The starting design is a 115-residue nanobody modelled against a CRISPR-associated protein from Saprospirales, or possibly one domain of it. It sits side-on, using its framework as well as its CDR2 and CDR3 loops.

Target sequence: MLLNLTNHPSPRWSDKQLAAANDQFGGVQDLPFPNIPSGATTEEVDALAEEYLQKVTEAAPAAVLLQGEFTFVYALTARLQAQGVAVVVGTSERNVEERDGKKIVQFDFVQFRAYPSTSKQKAST

Starting nanobody: QLQLVESGGGLVQAGGSMRLSCAASRNIDDYVVGWHRQAPGKQRELVAKIFDDKLIYADSVKGRFTISRDNTKNTVYLQMNSLKVEDTAVYYCAAVKQGGPDFYWGQGTQVTVSS

Backbone model:
């Protein structure tokens, strides 16, 4: 299944996004995105990423949908990719429709896109 | 475009052993390849996977199951020992190219563990 680690719970997803998750990953399960305090240090974010690596491992997903606060997302993505877990984002198109003289902005799901893998890049010391 | 075909499933008594095979239609060296399972009414979950030289197991199967591969045959194996009734599920072979979101799934093979 796809582990939804975002602040957008899967019951609120469009039918298109739910169908894509079911087709590509065999289902979806939610894991709420943690609050990242603005005053948190790099070390605290790193420790939180380690905690969430354990939570992801317990859920045993095929892939993780990971969107939110950039520093946490980066730290957890690196850890997940080192474990051979695919990490993805949901992409959408911004569509503007006028109704009764007002602009209605909608975001329509397009696809799940992977974070680029760094596992093929050898870091020489 | 990658096809995966599972074999080796069936009925086994608790405490018994079974070996699953997954034949790939082409080279899988650059893939994360593994086994997932889905019990009735439950989510499909990872059982074991292999990528590069790393072997990864779900906690529920550690010490009982062993994943291996033979790249000369484009085949991945799951050796299942000390089987329990809770291991009853459809077992799916899965492959994803590293860095890509596209999973390739086999059709699944039923494993039934009787008490």
């Amino acid at each position: 299944m796809l582990l939804n680690l975002t602040n957008h719970p899967s019951p609120r997803w469009s039918d298109k996004q739910l169908a894509a998750a079911n087709d590509q990953f065999g289902g979806v399960q939610d894991l709420p995105f943690p609050n990242i305090p603005s005053g948190a240090t790099t070390e605290e974010v790193d420790a939180l990423a380690e905690e969430y690596l354990q939570k992801v491992t317990e859920a045993a997903p095929a892939a993780v949908l990971l969107q939110g606060e950039f520093t946490f997302v980066y730290a957890l993505t690196a850890r997940l990719q080192a474990q051979g877990v695919a990490v993805v984002v949901g992409t959408s198109e911004r569509n503007v429709e006028e109704r009764d003289g007002k602009k209605i902005v909608q975001f329509d799901f397009v696809q799940f896109r992977a974070y680029p893998s760094t596992s093929k890049q050898k870091a020489s010391t | 475009q990658l096809q995966l075909v599972e074999s080796g499933g069936g009925l086994v008594q608790a405490g018994g052993s079974m070996r699953l095979s997954c034949a790939a239609s082409r080279n899988i060296d650059d893939y994360v390849v593994g086994w997932h399972r889905q019990a009735p009414g439950k989510q499909r979950e990872l059982v074991a996977k292999i990528f590069d030289d790393k072997l990864i197991y779900a906690d529920s199967v550690k010490g009982r199951f062993t994943i291996s591969r033979d790249n000369t045959k484009n085949t991945v194996y799951l050796q299942m020992n000390s089987l329990k009734v809770e291991d009853t599920a459809v077992y799916y072979c899965a492959a994803v190219k590293q860095g890509g979101p596209d999973f390739y799934w086999g059709q699944g093979t039923q494993v039934t563990v009787s008490s």

Numbering is sequential along each chain and follows no antibody scheme. Every structure and outcome here is a computed prediction, and binding has not been measured.

In the nanobody's framework, Q43, R44 and L46 form hydrogen bonds to the backbone of target V28, M1 and A60, respectively, and H36 rests against target A62. Framework W105 and CDR3 residue F103 cover a nonpolar patch around target F25 and A62, with W105 also bonding to the backbone of target Q24. Nearby, CDR3 residue P101 lies against target A114. In CDR2, K49, F51, K54 and I56 gather around target A82, Q83 and G84, where a helix ends in a loop. Each mutant is built on the best design so far and compared with it, and all swaps are in the nanobody.

The first mutant combines K49N and G99T. K49 lies against target G84 and hydrogen-bonds to the backbone of Q83 and G84, while G99, in CDR3, only grazes target A114 and Y115. The pair is predicted to be strongly deleterious, and the nanobody can no longer be placed reliably. Asparagine may be too short to reach the backbone oxygens that lysine does, although replacing a flexible glycine could also strain CDR3.

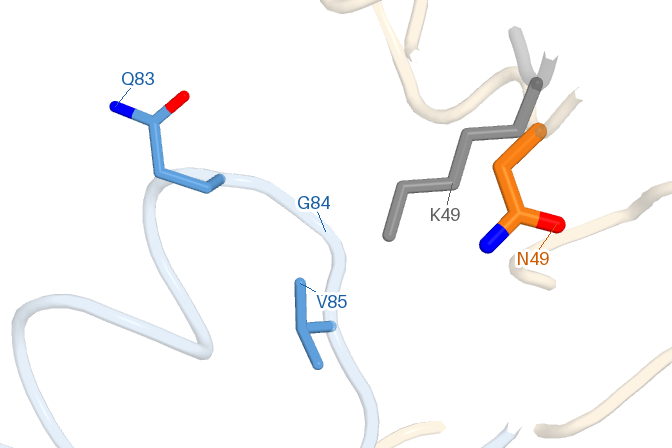
K49N beside target Q83, G84 and V85, with the old side chain in gray, the new one in orange and target residues in blue. Here and below, any dashes link polar atoms that lie close in one sampled model; only those that persist from model to model count as bonds in the text.

Next come I28T and F103I. I28, in CDR1, has no lasting contact with the target, whereas F103 touches target F25, A62 and A86. This mutant is predicted to be beneficial, and both swaps are carried forward. T28 also stays off the target, I103 keeps F25 and A62 but loses A86, and nanobody I56 loosens from target Q83. These contacts do not explain the gain, and neither swap can take the credit alone.

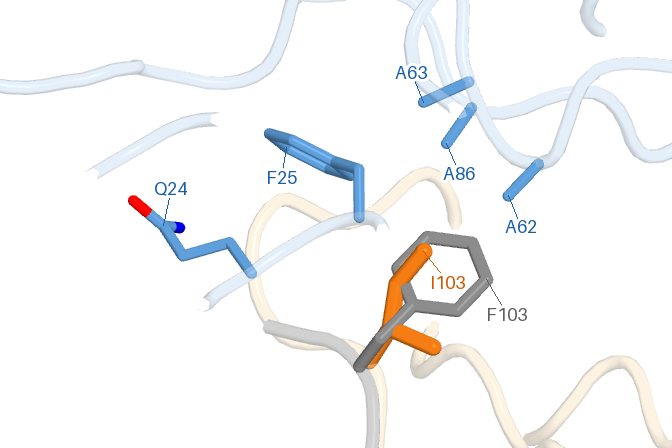
F103I among target Q24, F25, A62, A63 and A86.

I56E changes a CDR2 residue that now only brushes target Q83. The predicted effect is strongly deleterious, with no dependable arrangement of the complex. A negative charge may be poorly tolerated near the end of the target helix, or it may distract the neighboring CDR2 lysines. A light contact does not mean that a position accepts any side chain.

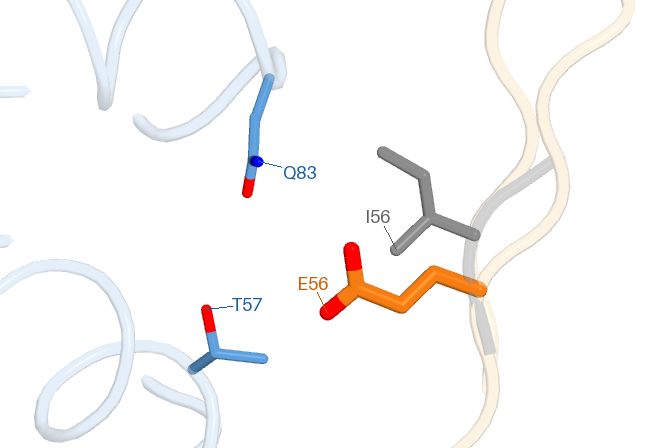
I56E with target T57 and Q83.

In CDR3, P101V is paired with I103H. The proline rests on target A114, and the isoleucine on target F25 and A62. Together the swaps are predicted to be neutral, and neither is kept. V101 shifts to target V88 and F112, while H103 covers the same residues as isoleucine. In CDR2, K49 and I56 settle against target G84 and Q83, and F51 loses target A82. The gains and losses may roughly cancel.

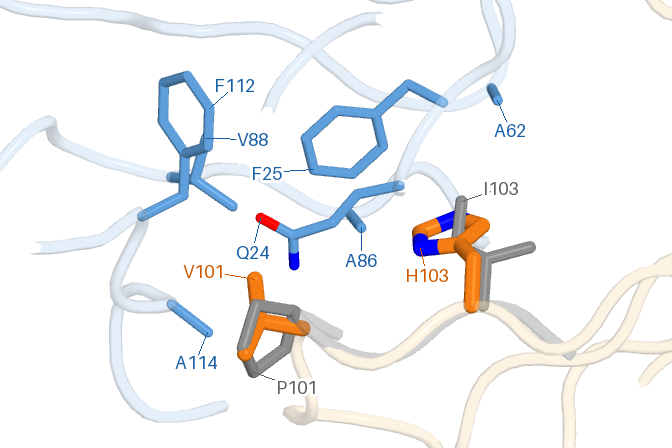
P101V and I103H near target F25, A62, V88, F112 and A114.

K54L replaces a CDR2 lysine that, in the best design so far, is only in faint contact with target A82. It is predicted to be highly deleterious, leaving the nanobody's position uncertain. The C-terminal end of a helix exposes carbonyl oxygens with partial negative charge. Lysine plausibly complements them even without a steady hydrogen bond, which leucine cannot do.

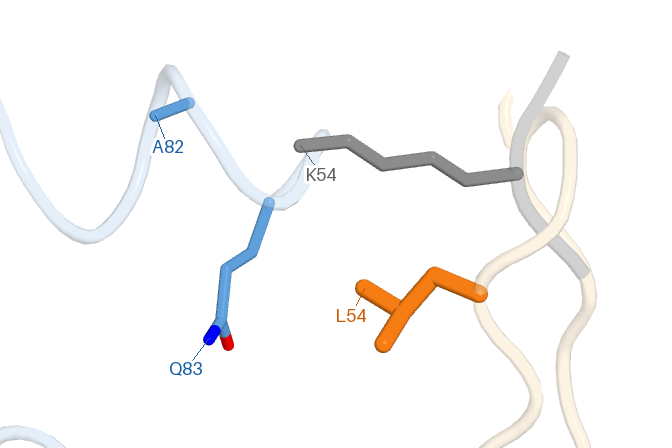
K54L beside target A82 and Q83.

F51T exchanges the ring that lies across target A82, Q83 and G84 for a small, branched, polar side chain. The prediction is strongly deleterious, and no well-defined complex emerges. Glycine leaves the target backbone open to a flat ring, and threonine probably fits that surface poorly or alters the shape of CDR2.

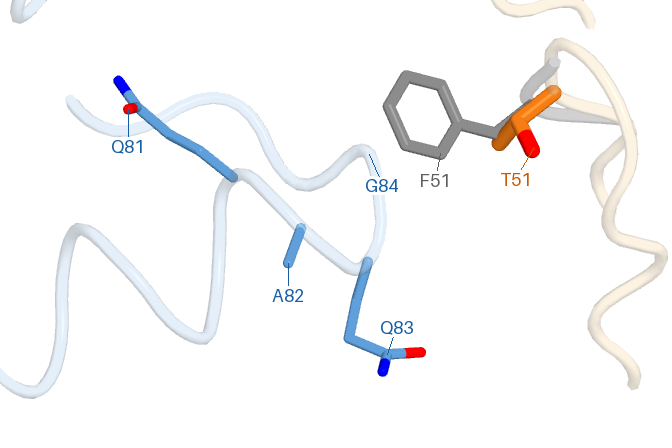
F51T, overlaid on the earlier design's pose, with target Q81 through G84.

Another mutant joins F51R to G99D. F51 covers target A82 through G84, and G99 skims target A86, V87, A114 and S117. This combination is predicted to be severely deleterious. With no trustworthy placement, the cause is uncertain: each swap brings a charge to a place where it could be partly buried without a partner, and either might be responsible.

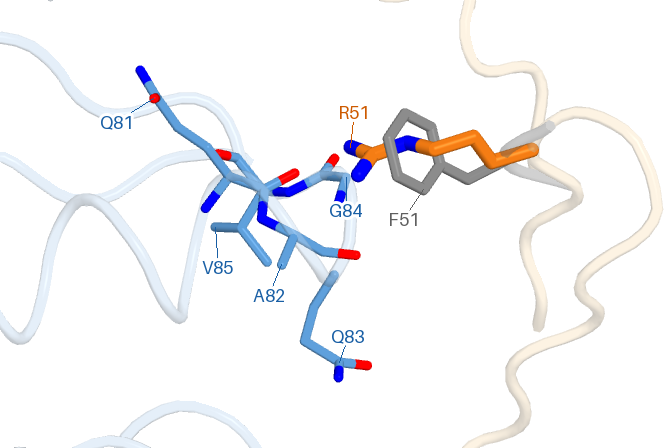
F51R, overlaid on the earlier design's pose, with target Q81 through V85.

P101A replaces the CDR3 proline that leans on target A114. The swap is predicted to be beneficial and joins T28 and I103 in the best design so far. A101 keeps the contact with A114 and adds a hydrogen bond from its own backbone to target Q24, while nanobody I56 returns to target Q83. Proline lacks an amide hydrogen and restricts the chain, so alanine likely frees the backbone to bond while remaining small enough for the site.

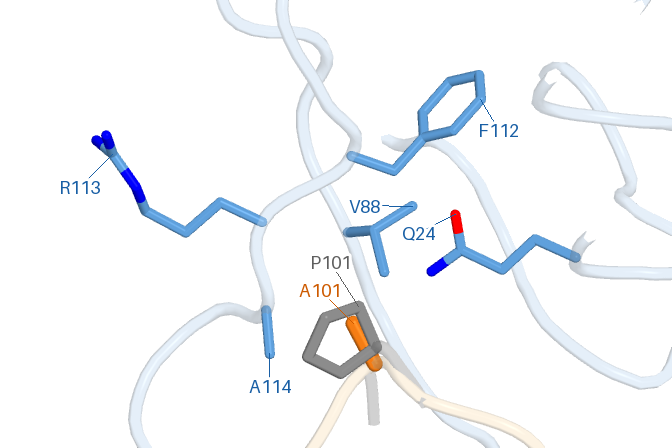
P101A among target Q24, V88, F112, R113 and A114.

F51I is then combined with A101P. F51 spans target A82 through G84, and A101 touches target A114 and bonds to Q24. The result is predicted to be strongly deleterious, with no reliable docking. Restoring proline presumably gives up the backbone hydrogen bond, and branched isoleucine may be a poor substitute for the ring, but their shares cannot be separated.

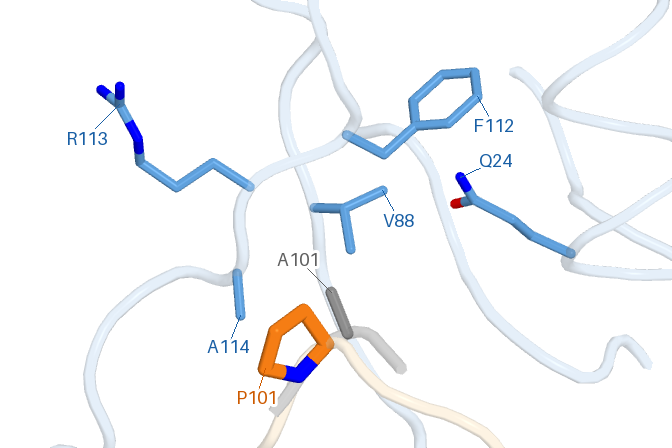
A101P with target Q24, V88, F112, R113 and A114.

F51H puts a smaller, more polar ring in place of the one covering target A82, Q83 and G84. It is predicted to be highly deleterious. H51 still lies against the same residues and even hydrogen-bonds to the backbone of A82 and G84, but nanobody K54 loses its bond to A82. Histidine may displace the lysine while paying a price to shed its own water. New hydrogen bonds do not necessarily improve an interface.

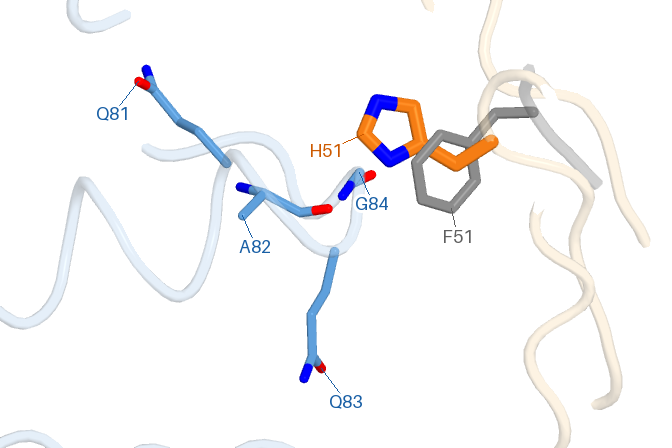
F51H beside target Q81, A82, Q83 and G84.

F51N and K54S alter CDR2 together, replacing the ring over target A82 through G84 and the lysine bonded to the A82 backbone. A strongly deleterious effect is predicted, and the complex is left ill-defined. Serine probably cannot reach the helix end, and asparagine offers little nonpolar surface, though either swap could account for the loss.

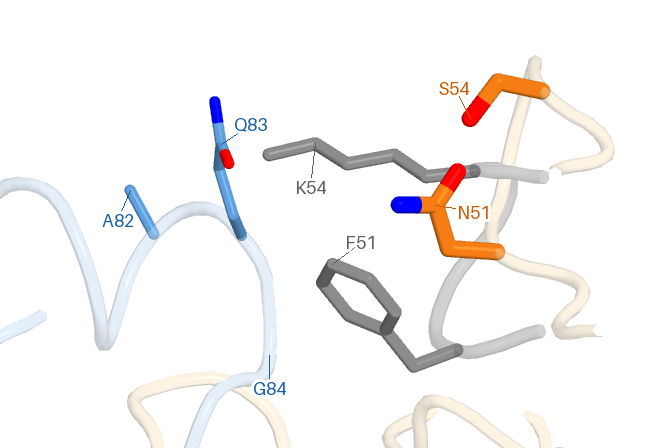
F51N and K54S with target A82, Q83 and G84.

A101V enlarges the residue that touches target A114 and bonds through its backbone to target Q24. This modest addition is predicted to be severely deleterious. V101 reaches target V88 and F112 as well as A114, but the bond to Q24 disappears, suggesting that the branched side chain moves the backbone out of position. The earlier neutral mutant with valine also carried H103, and it was compared with proline, which had no such bond to lose.

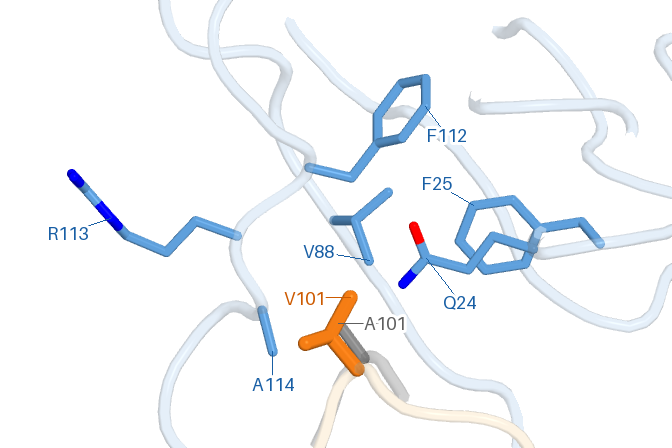
A101V among target Q24, F25, V88, F112 and A114.

A101D gives the same alanine site, next to target A114 and Q24, a carboxylate. The swap is predicted to be strongly deleterious, and the nanobody finds no convincing position. Target V88, F112 and A114 make this a largely nonpolar neighborhood, which likely cannot repay the cost of stripping water from a charge.

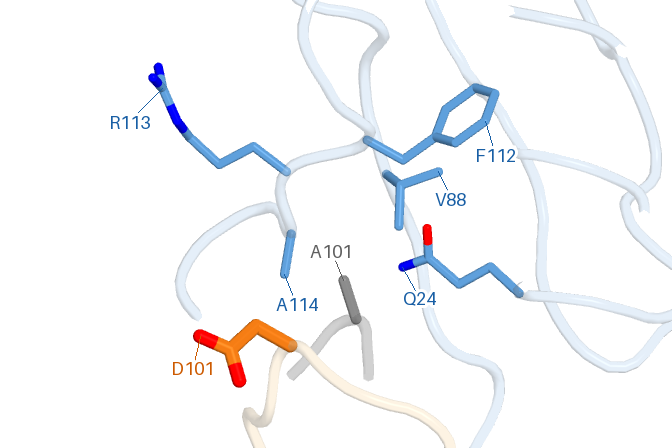
A101D, overlaid on the earlier design's pose, with target Q24, V88, F112, R113 and A114.

The next mutant carries F51I and A101V, changing both the ring on target A82 through G84 and the alanine at target Q24 and A114. Its predicted effect is highly deleterious, with no settled placement. Valine alone is already costly in this background, so the result says little about isoleucine except that it does not compensate.

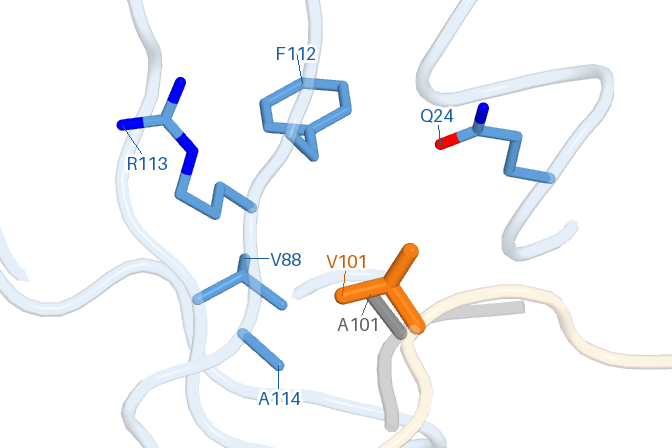
A101V near target Q24, V88, F112, R113 and A114.

F51G with I103F removes the side chain lying over target A82 through G84 and restores a ring where isoleucine meets target F25 and A62. The pair is predicted to be neutral and is not carried forward. G51 makes no persistent contact, and F103 touches F25 and A62. Nanobody V32 leaves target G84, while I56 and K49 lose their hold on target Q83. A gain at 103 may offset a loss at 51, or having no side chain at 51 may be less disruptive than having an ill-suited one.

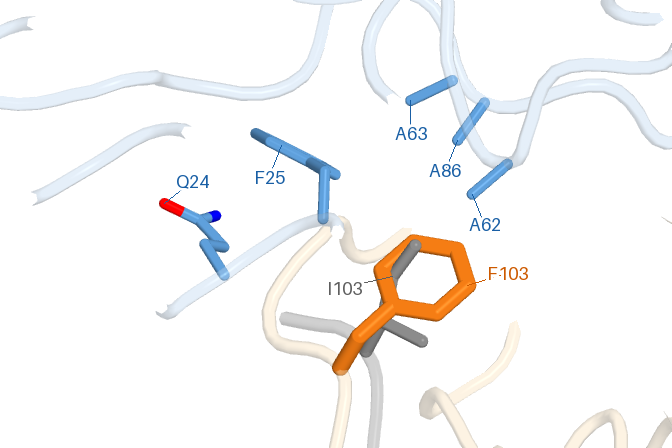
I103F beside target Q24, F25, A62, A63 and A86.

I103F is also made alone, replacing the isoleucine on target F25 and A62 while nanobody F51 stays in place. It is predicted to be beneficial and is kept. F103 extends across target F25, A62, A63 and A86, suggesting that a broad ring fills this patch better in the present background. Elsewhere, nanobody D30 gains a salt bridge to target K122, and nanobody K49 settles against target G84 as V32 withdraws. Comparison with the preceding mutant also favors phenylalanine over glycine at 51.

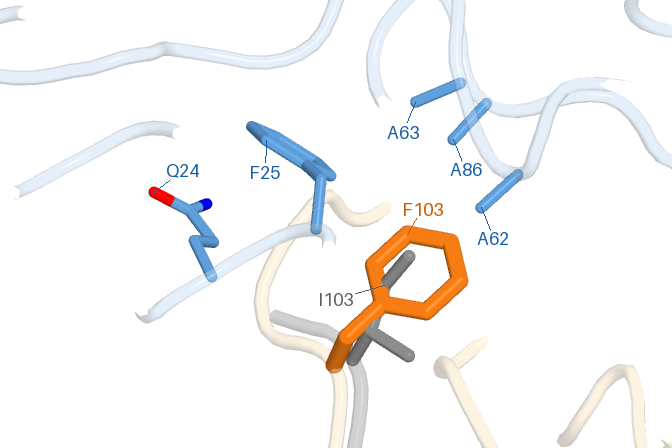
I103F among target Q24, F25, A62, A63 and A86.

This mutant is the best design overall: QLQLVESGGGLVQAGGSMRLSCAASRNTDDYVVGWHRQAPGKQRELVAKIFDDKLIYADSVKGRFTISRDNTKNTVYLQMNSLKVEDTAVYYCAAVKQGGADFYWGQGTQVTVSS

It differs from the start only by I28T and P101A, since position 103 has returned to phenylalanine. Together these swaps are predicted to be strongly beneficial, and the interface is modelled with confidence. P101A has support as a single swap, whereas I28T is never tested alone and has no steady contact to explain a contribution.

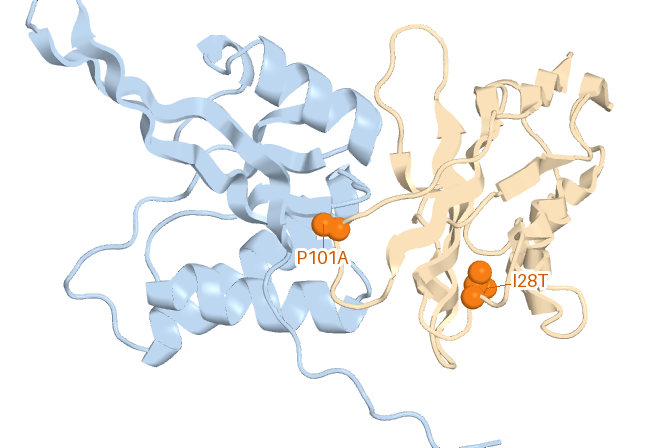
The whole final complex, with the target in pale blue, the nanobody in pale orange and side chains that differ from the start as orange spheres.

For this target, the predictions favor a binder that covers nonpolar patches and satisfies exposed backbone. Around target F25 and A62, they favor the aromatic surface of nanobody F103, flanked by W105 and H36. At nanobody position 101, they favor a small nonpolar residue whose backbone can bond to target Q24. At the helix end formed by target A82 through G84, they favor phenylalanine at nanobody position 51, long positive side chains at 49 and 54, and nonpolar isoleucine at 56, although the evidence for K49 comes from a paired swap.

The best design also has backbone hydrogen bonds involving framework Q43, R44 and L46, and salt bridges from nanobody D30 and D52 to target K122 and K120, none of which is tested by a swap. The predictions argue against acidic residues at nanobody positions 56 and 101, proline or added bulk at 101, polar or branched replacements at 51, and the loss of either CDR2 lysine.